# Side-chain replacements in a minibinder against an Actinomycetes 8-oxo-dGTP diphosphatase

The surface that the binder covered on this Actinomycetes 8-oxo-dGTP diphosphatase comprised a strand with backbone groups available for pairing, a partly nonpolar patch beside it, some flanking loops and the acidic side of a helix. The binder was a small protein of 79 residues.

Target sequence: MSTSTQGAARAQIVAAFLRDGNRVLLCHRSPQRRWYPDVWDLPGGHVEPGECPGAALARELHEELGIKVVAPAGPPMQQIHADTFDMQIWLIESWTGAPVNVALDEHDAIAWFQENELGELRLAHDSYLAMFTEALAVR

Starting design: EDIYARLFRRAIADARSPGQVFAAALKLGRRLRAKSNVRDAGPNIVAIYAFSDGTEAVITLFPDGRIEARRQPSDVRWR

In the starting model, the binder's first strand ran along target residues Asp108 to Trp112. Its second helix lay alongside, reaching from target Glu117 and Glu120 at one end to target His28 and Asp38 at the other. All structures and effects on binding were computed predictions, and none was measured. Each design was made from the running best, initially the starting design.

1. Ala50 to Thr was predicted to impair binding severely. Ala50, in the binder's second strand, had no steady contact with the target, yet the variant could not be placed reliably. The contacts did not explain this, though a larger, β-branched side chain may have disturbed the binder's own packing.

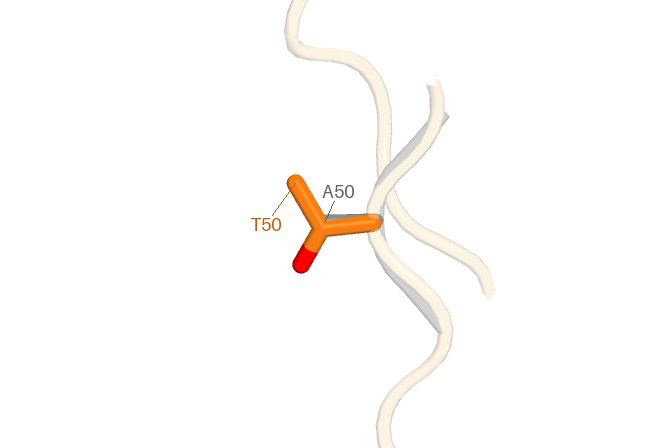
Ala50 to Thr, overlaid on the earlier pose, with the old side chain gray and the new one orange; target residues, blue in other close-ups, are too distant to appear. The close-ups each come from a single predicted structure, whose polar contacts are dashed; a bond that most other predictions lack is treated as absent in the text.

2. Arg31 to Glu with Asp40 to Thr scored above the starting design and became the running best. Position 31, in the second helix, made no steady target contact before or after. In the first strand, Thr40 kept the aspartate's packing against target Ala111 and its hydrogen bond to the Trp112 backbone, and added a backbone hydrogen bond with target Ile110. Longer strand pairing may have helped, but its effect could not be separated from the charge reversal.

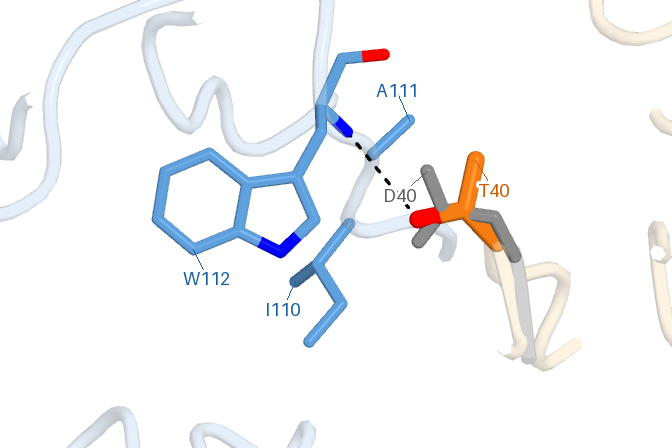
Asp40 to Thr, beside target Ile110, Ala111 and Trp112.

3. With Thr40 to Met and Val76 to Trp, predicted affinity decreased sharply. Thr40 had fastened one end of the paired strand, whereas Val76, in a binder loop, had only grazed target Leu104. No dependable complex emerged, and the added bulk at either site could have been responsible.

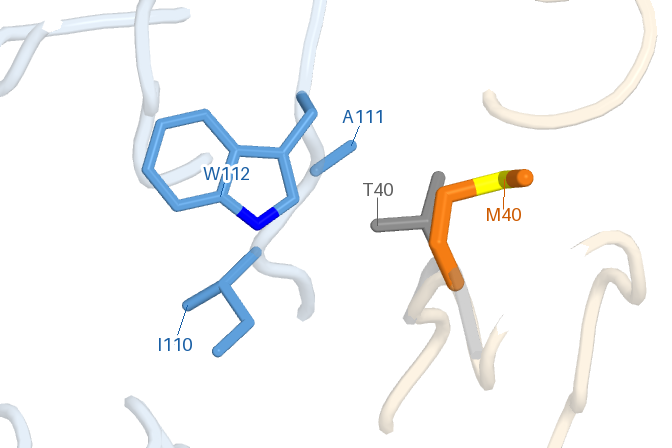
Thr40 to Met, overlaid on the earlier pose, with target Ile110, Ala111 and Trp112.

4. Arg39 to Met with Thr40 to Tyr scored far below the running best. The old side chains had rested against target Ile110 and Ala111 respectively, and the variant's placement was uncertain. Position 40 may have had little room for a large residue, although neither bulky replacement there was tested alone.

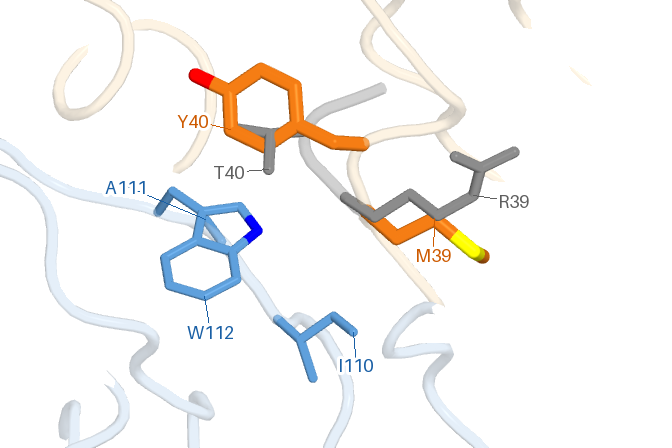
Thr40 to Tyr and Arg39 to Met, with target Ile110, Ala111 and Trp112.

5. The design carrying Leu26 to Lys was predicted to bind far worse. From the second helix, Leu26 had packed against target His28, Asp108 and Ala109, and with lysine the binder found no convincing position. Despite the nearby aspartate, partly burying a charge probably cost more than it could return.

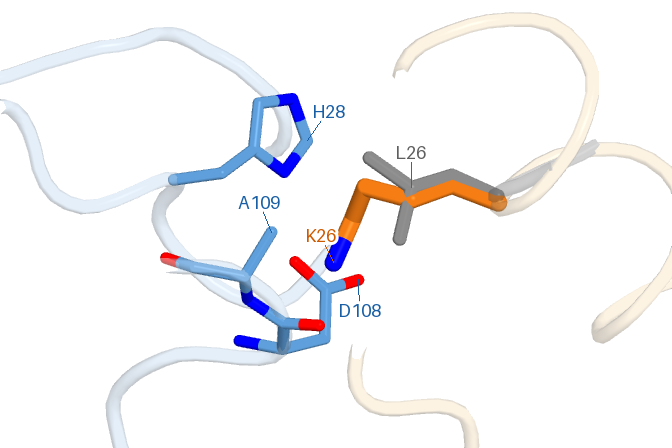
Leu26 to Lys, overlaid on the earlier pose, with target His28, Asp108 and Ala109.

6. Lys35 to Met and Asn37 to Phe, both in the first strand, were together expected to hurt binding greatly. Lys35 had only brushed target Asp105, but Asn37 had hydrogen-bonded to target Asn101 and lain against it and Leu104. A phenyl ring cannot make that bond, which may be partly why no reliable complex was obtained.

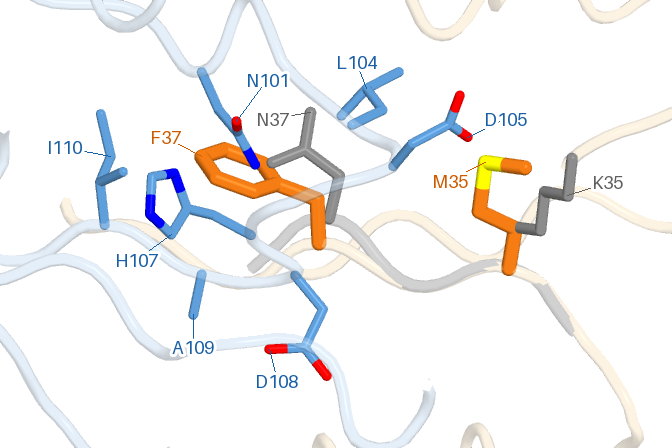
Asn37 to Phe and Lys35 to Met, overlaid on the earlier pose, near target Asn101, Leu104 and Asp105.

7. Arg39 to Phe was predicted to improve binding and was carried forward. Both side chains packed against target Ile110 from the first strand, so the partner was unchanged. The aromatic ring probably offered isoleucine a better nonpolar surface than the flexible, charged arginine had.

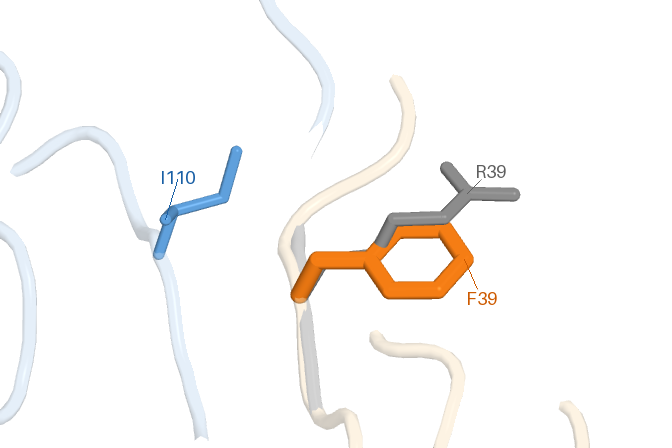
Arg39 to Phe, beside target Ile110.

8. Predicted affinity decreased steeply with Leu26 to Phe and Val76 to Leu. The variant had no trustworthy pose. Val76 had been marginal to the interface, so a rigid ring crowding the leucine's site at target His28, Asp108 and Ala109 seemed the likelier cause, though it was not isolated.

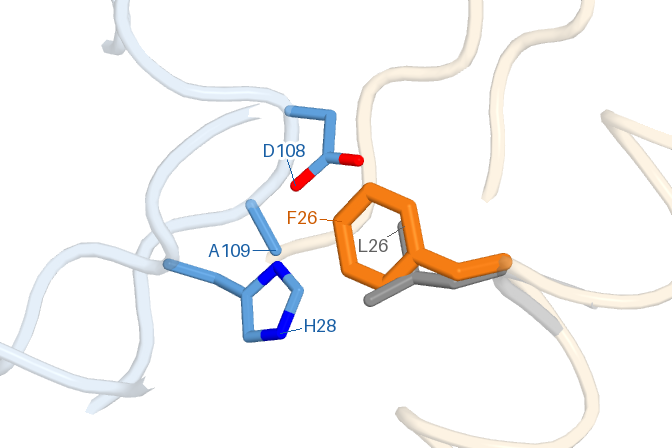
Leu26 to Phe, overlaid on the earlier pose, with target His28, Asp108 and Ala109.

9. Ser36 to Glu with Asn37 to Asp scored far below the running best. Ser36, in the first strand, had lightly touched target Asp108, and Asn37 had bonded to target Asn101. The new contacts could not be determined, but two added carboxylates may have been repelled by this acidic stretch of the target.

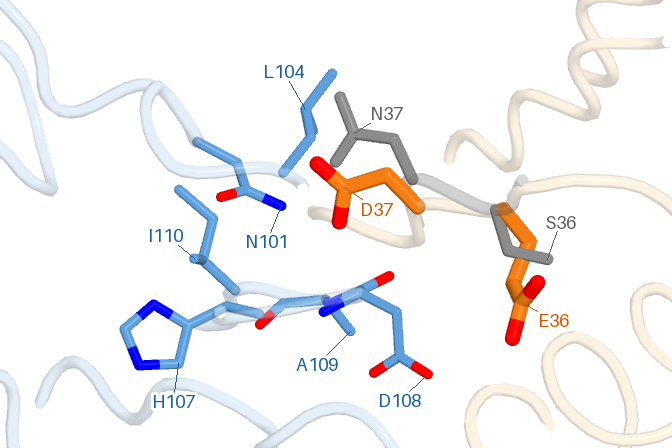
Asn37 to Asp and Ser36 to Glu, overlaid on the earlier pose, near target Asn101, Leu104 and Asp108.

10. Val38 to Leu with Phe39 to Gly was predicted to impair binding. Leu38 retained the backbone hydrogen bonds to target Asp108 and Ile110 and reached target Ala109, but binder Phe22 and Leu26 both lost that alanine, with Phe22 picking up target Phe113. Gly39 scarcely touched Ile110. The leucine may have displaced its neighbours, while glycine removed packing and perhaps loosened the strand.

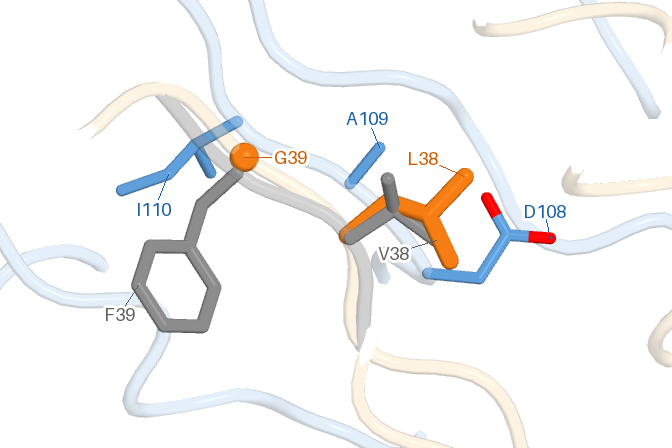
Val38 to Leu and Phe39 to Gly, with target Asp108, Ala109 and Ile110.

11. Combining Leu26 to Phe with Ser36 to Arg gave a design predicted to bind much worse. Arginine might in principle have paired with target Asp108, which both old residues had touched, but the binder could not be positioned with confidence. Phe26, shared with design 8, was again a plausible but unproven cause.

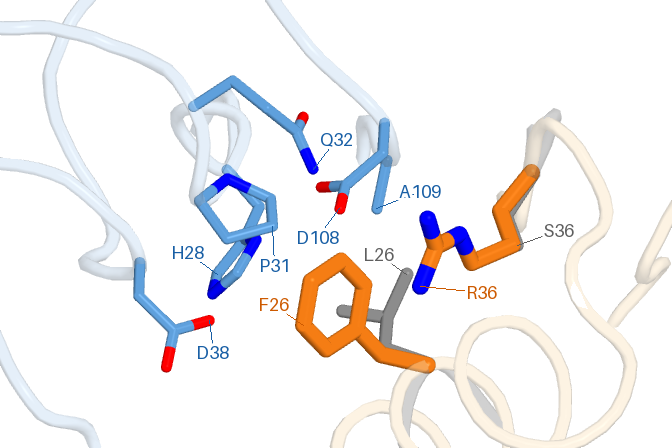
Leu26 to Phe and Ser36 to Arg, overlaid on the earlier pose, near target His28, Asp38, Asp108 and Ala109.

12. Phe22 to Ala with Val76 to Arg was expected to hurt binding badly. Phe22, in the second helix, had covered target Trp40, Ala109 and Ala111, whereas alanine reached only Trp40. Arg76 made no steady contact. Binder Thr40 lost its hold on target Ile110, Ala111 and Trp112, although binder Gln20 gained packing against target Glu120. The ring may therefore have helped seat the neighbouring strand as well as the helix.

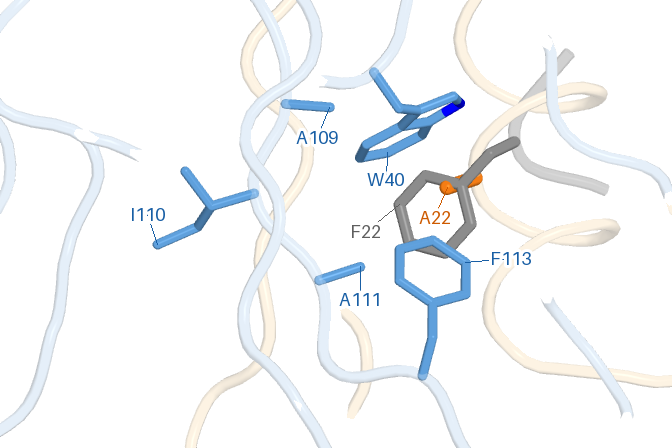
Phe22 to Ala, with target Trp40, Ala109, Ile110, Ala111 and Phe113.

13. Ser17 to His with Leu26 to Tyr scored far below the running best. Ser17, in the loop before the second helix, had hydrogen-bonded to target Glu120. Histidine may have spoiled that geometry, or tyrosine may have overfilled the leucine's site; the modelled complex was too uncertain to tell.

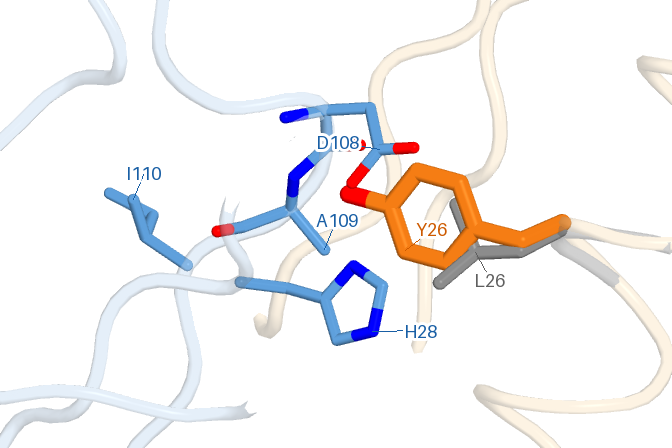
Leu26 to Tyr, overlaid on the earlier pose, with target His28, Asp108, Ala109 and Ile110.

14. Ser17 to Gln and Leu26 to Val brought a large decrease in predicted affinity, and no credible pose. Valine is nonpolar but shorter than leucine and less suited to a helix, so it may have left the site by target His28 underfilled. Disruption of the serine's bond to target Glu120 could also have contributed.

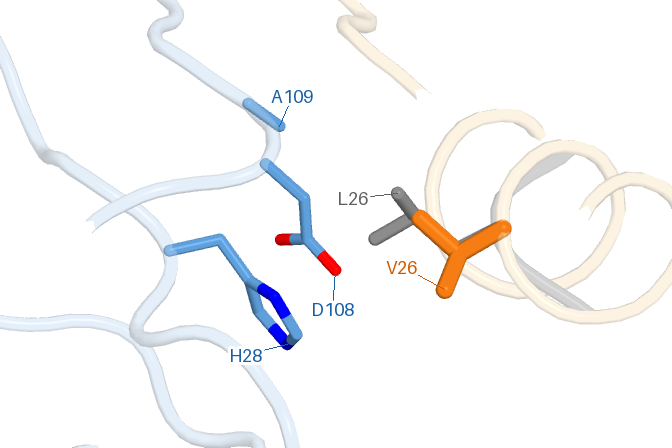
Leu26 to Val, overlaid on the earlier pose, with target His28, Asp108 and Ala109.

15. Ser36 to Asp alone was predicted to impair binding severely. Serine had made only glancing contact with target Asp108, yet the variant had no well-defined binding position. Repulsion between the carboxylates would fit this and design 9. Since the design with arginine here also fared poorly, size may have mattered too.

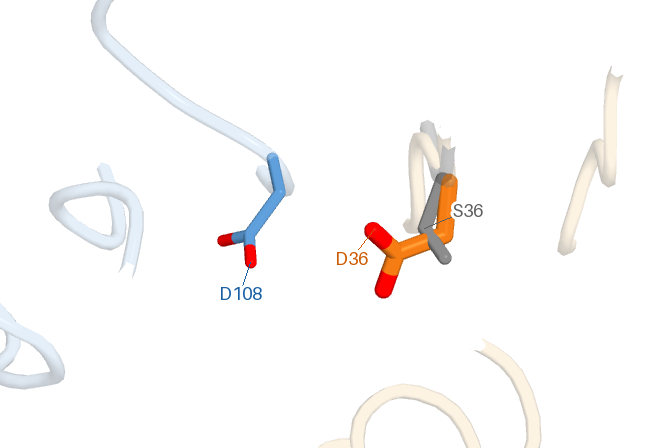
Ser36 to Asp, overlaid on the earlier pose, beside target Asp108.

16. With Gly19 to Pro and Thr40 to Asp, predicted affinity increased, making this the running best. Near the start of the second helix, Gly19 had made a backbone hydrogen bond to target Glu120; proline instead packed against target Phe113, Glu117, Glu120 and Leu121. Asp40 gave up the backbone bond to target Ile110, kept the other contacts and added packing against Trp112. Elsewhere, binder Phe22 exchanged target Ala109 for Phe113, binder Arg30 met target Pro31, and binder Lys35 formed a salt bridge with target Asp105. Proline's packing was an attractive explanation, but the replacements were not separated.

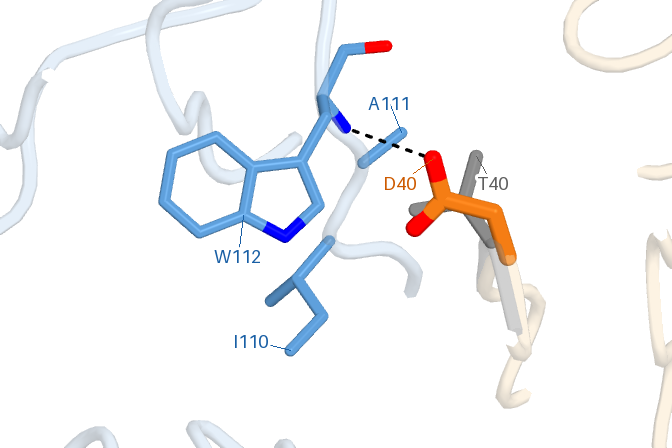
Thr40 to Asp, with target Ile110, Ala111 and Trp112.

17. The design with Arg30 to Asn and Asn37 to Tyr was predicted to bind far worse. From the second helix, Arg30 had touched target Pro31 and formed a salt bridge with target Asp38, which neutral asparagine cannot reproduce. Tyrosine probably also fitted poorly against target Asn101 and Leu104, though no reliable pose was available to check.

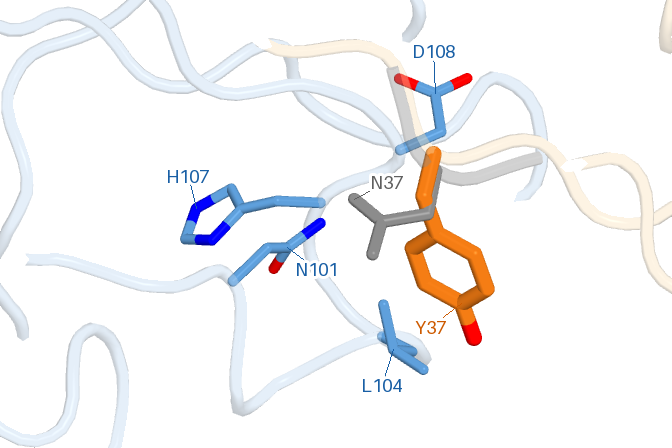
Asn37 to Tyr, overlaid on the earlier pose, with target Asn101, Leu104, His107 and Asp108.

18. Leu26 to Asn scored far below the running best, leaving the binder's placement in doubt. Asparagine branches much as leucine does but is polar, which suggested that the site at target His28, Asp108 and Ala109 required nonpolar character as well as shape.

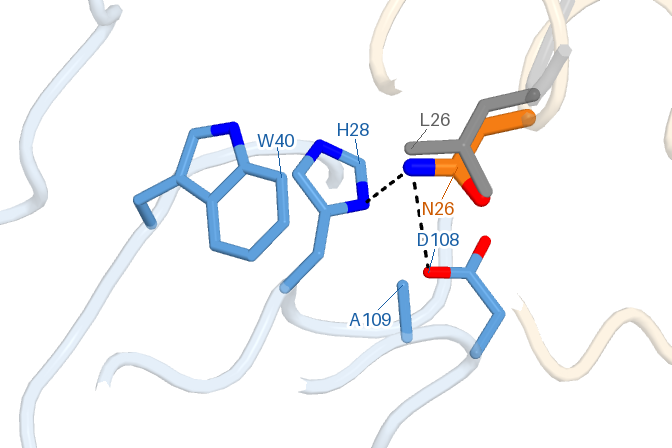
Leu26 to Asn, with target His28, Trp40, Asp108 and Ala109.

19. Pro18 to Arg with Arg70 to Lys left predicted affinity essentially unchanged, and neither was kept. At the start of the second helix, Arg18 preserved the proline's packing against target Glu117, adding a salt bridge to it and a hydrogen bond to the target's Trp112 backbone. Position 70, in the fourth strand, had no steady contact either way. The cost of desolvating and ordering the arginine may have offset its new bonds.

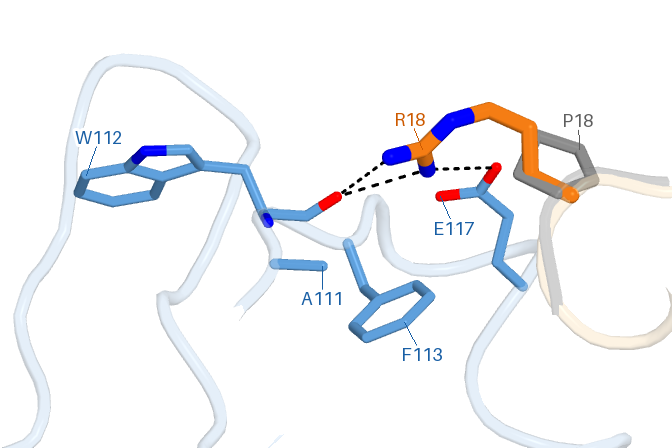
Pro18 to Arg, with target Ala111, Trp112, Phe113 and Glu117.

Design 16 was the best overall, with a confidently modelled interface, and was predicted to bind far better than the starting design. It carried Gly19 to Pro, Arg31 to Glu and Arg39 to Phe, position 40 having returned to aspartate.

Final design: EDIYARLFRRAIADARSPPQVFAAALKLGRELRAKSNVFDAGPNIVAIYAFSDGTEAVITLFPDGRIEARRQPSDVRWR

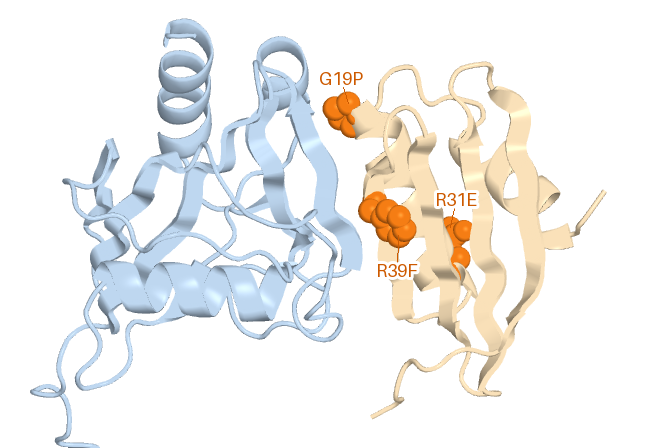
The final complex, with the target pale blue, the binder pale orange and side chains that differ from the start as orange spheres.

The predictions favored a binder strand paired through the Val38 backbone with target Asp108 and Ile110. Along that strand they favored a small, neutral Ser36, an Asn37 amide for target Asn101, a Phe39 ring over target Ile110, and a short polar Asp or Thr at position 40. On the helix they favored nonpolar packing: Pro19 by target Phe113 and Leu121, Phe22 by target Trp40 and Ala111, and Leu26 by target His28 and Ala109. Around these, binder Ser17, Gln20, Arg30 and Lys35 met the target's carboxylates.

The predictions argued most directly against lysine or asparagine at binder position 26, aspartate at 36 and threonine at 50. Paired replacements also cautioned, less conclusively, against resizing Leu26, adding bulk at 37 or 40, and removing the ring at 22 or 39.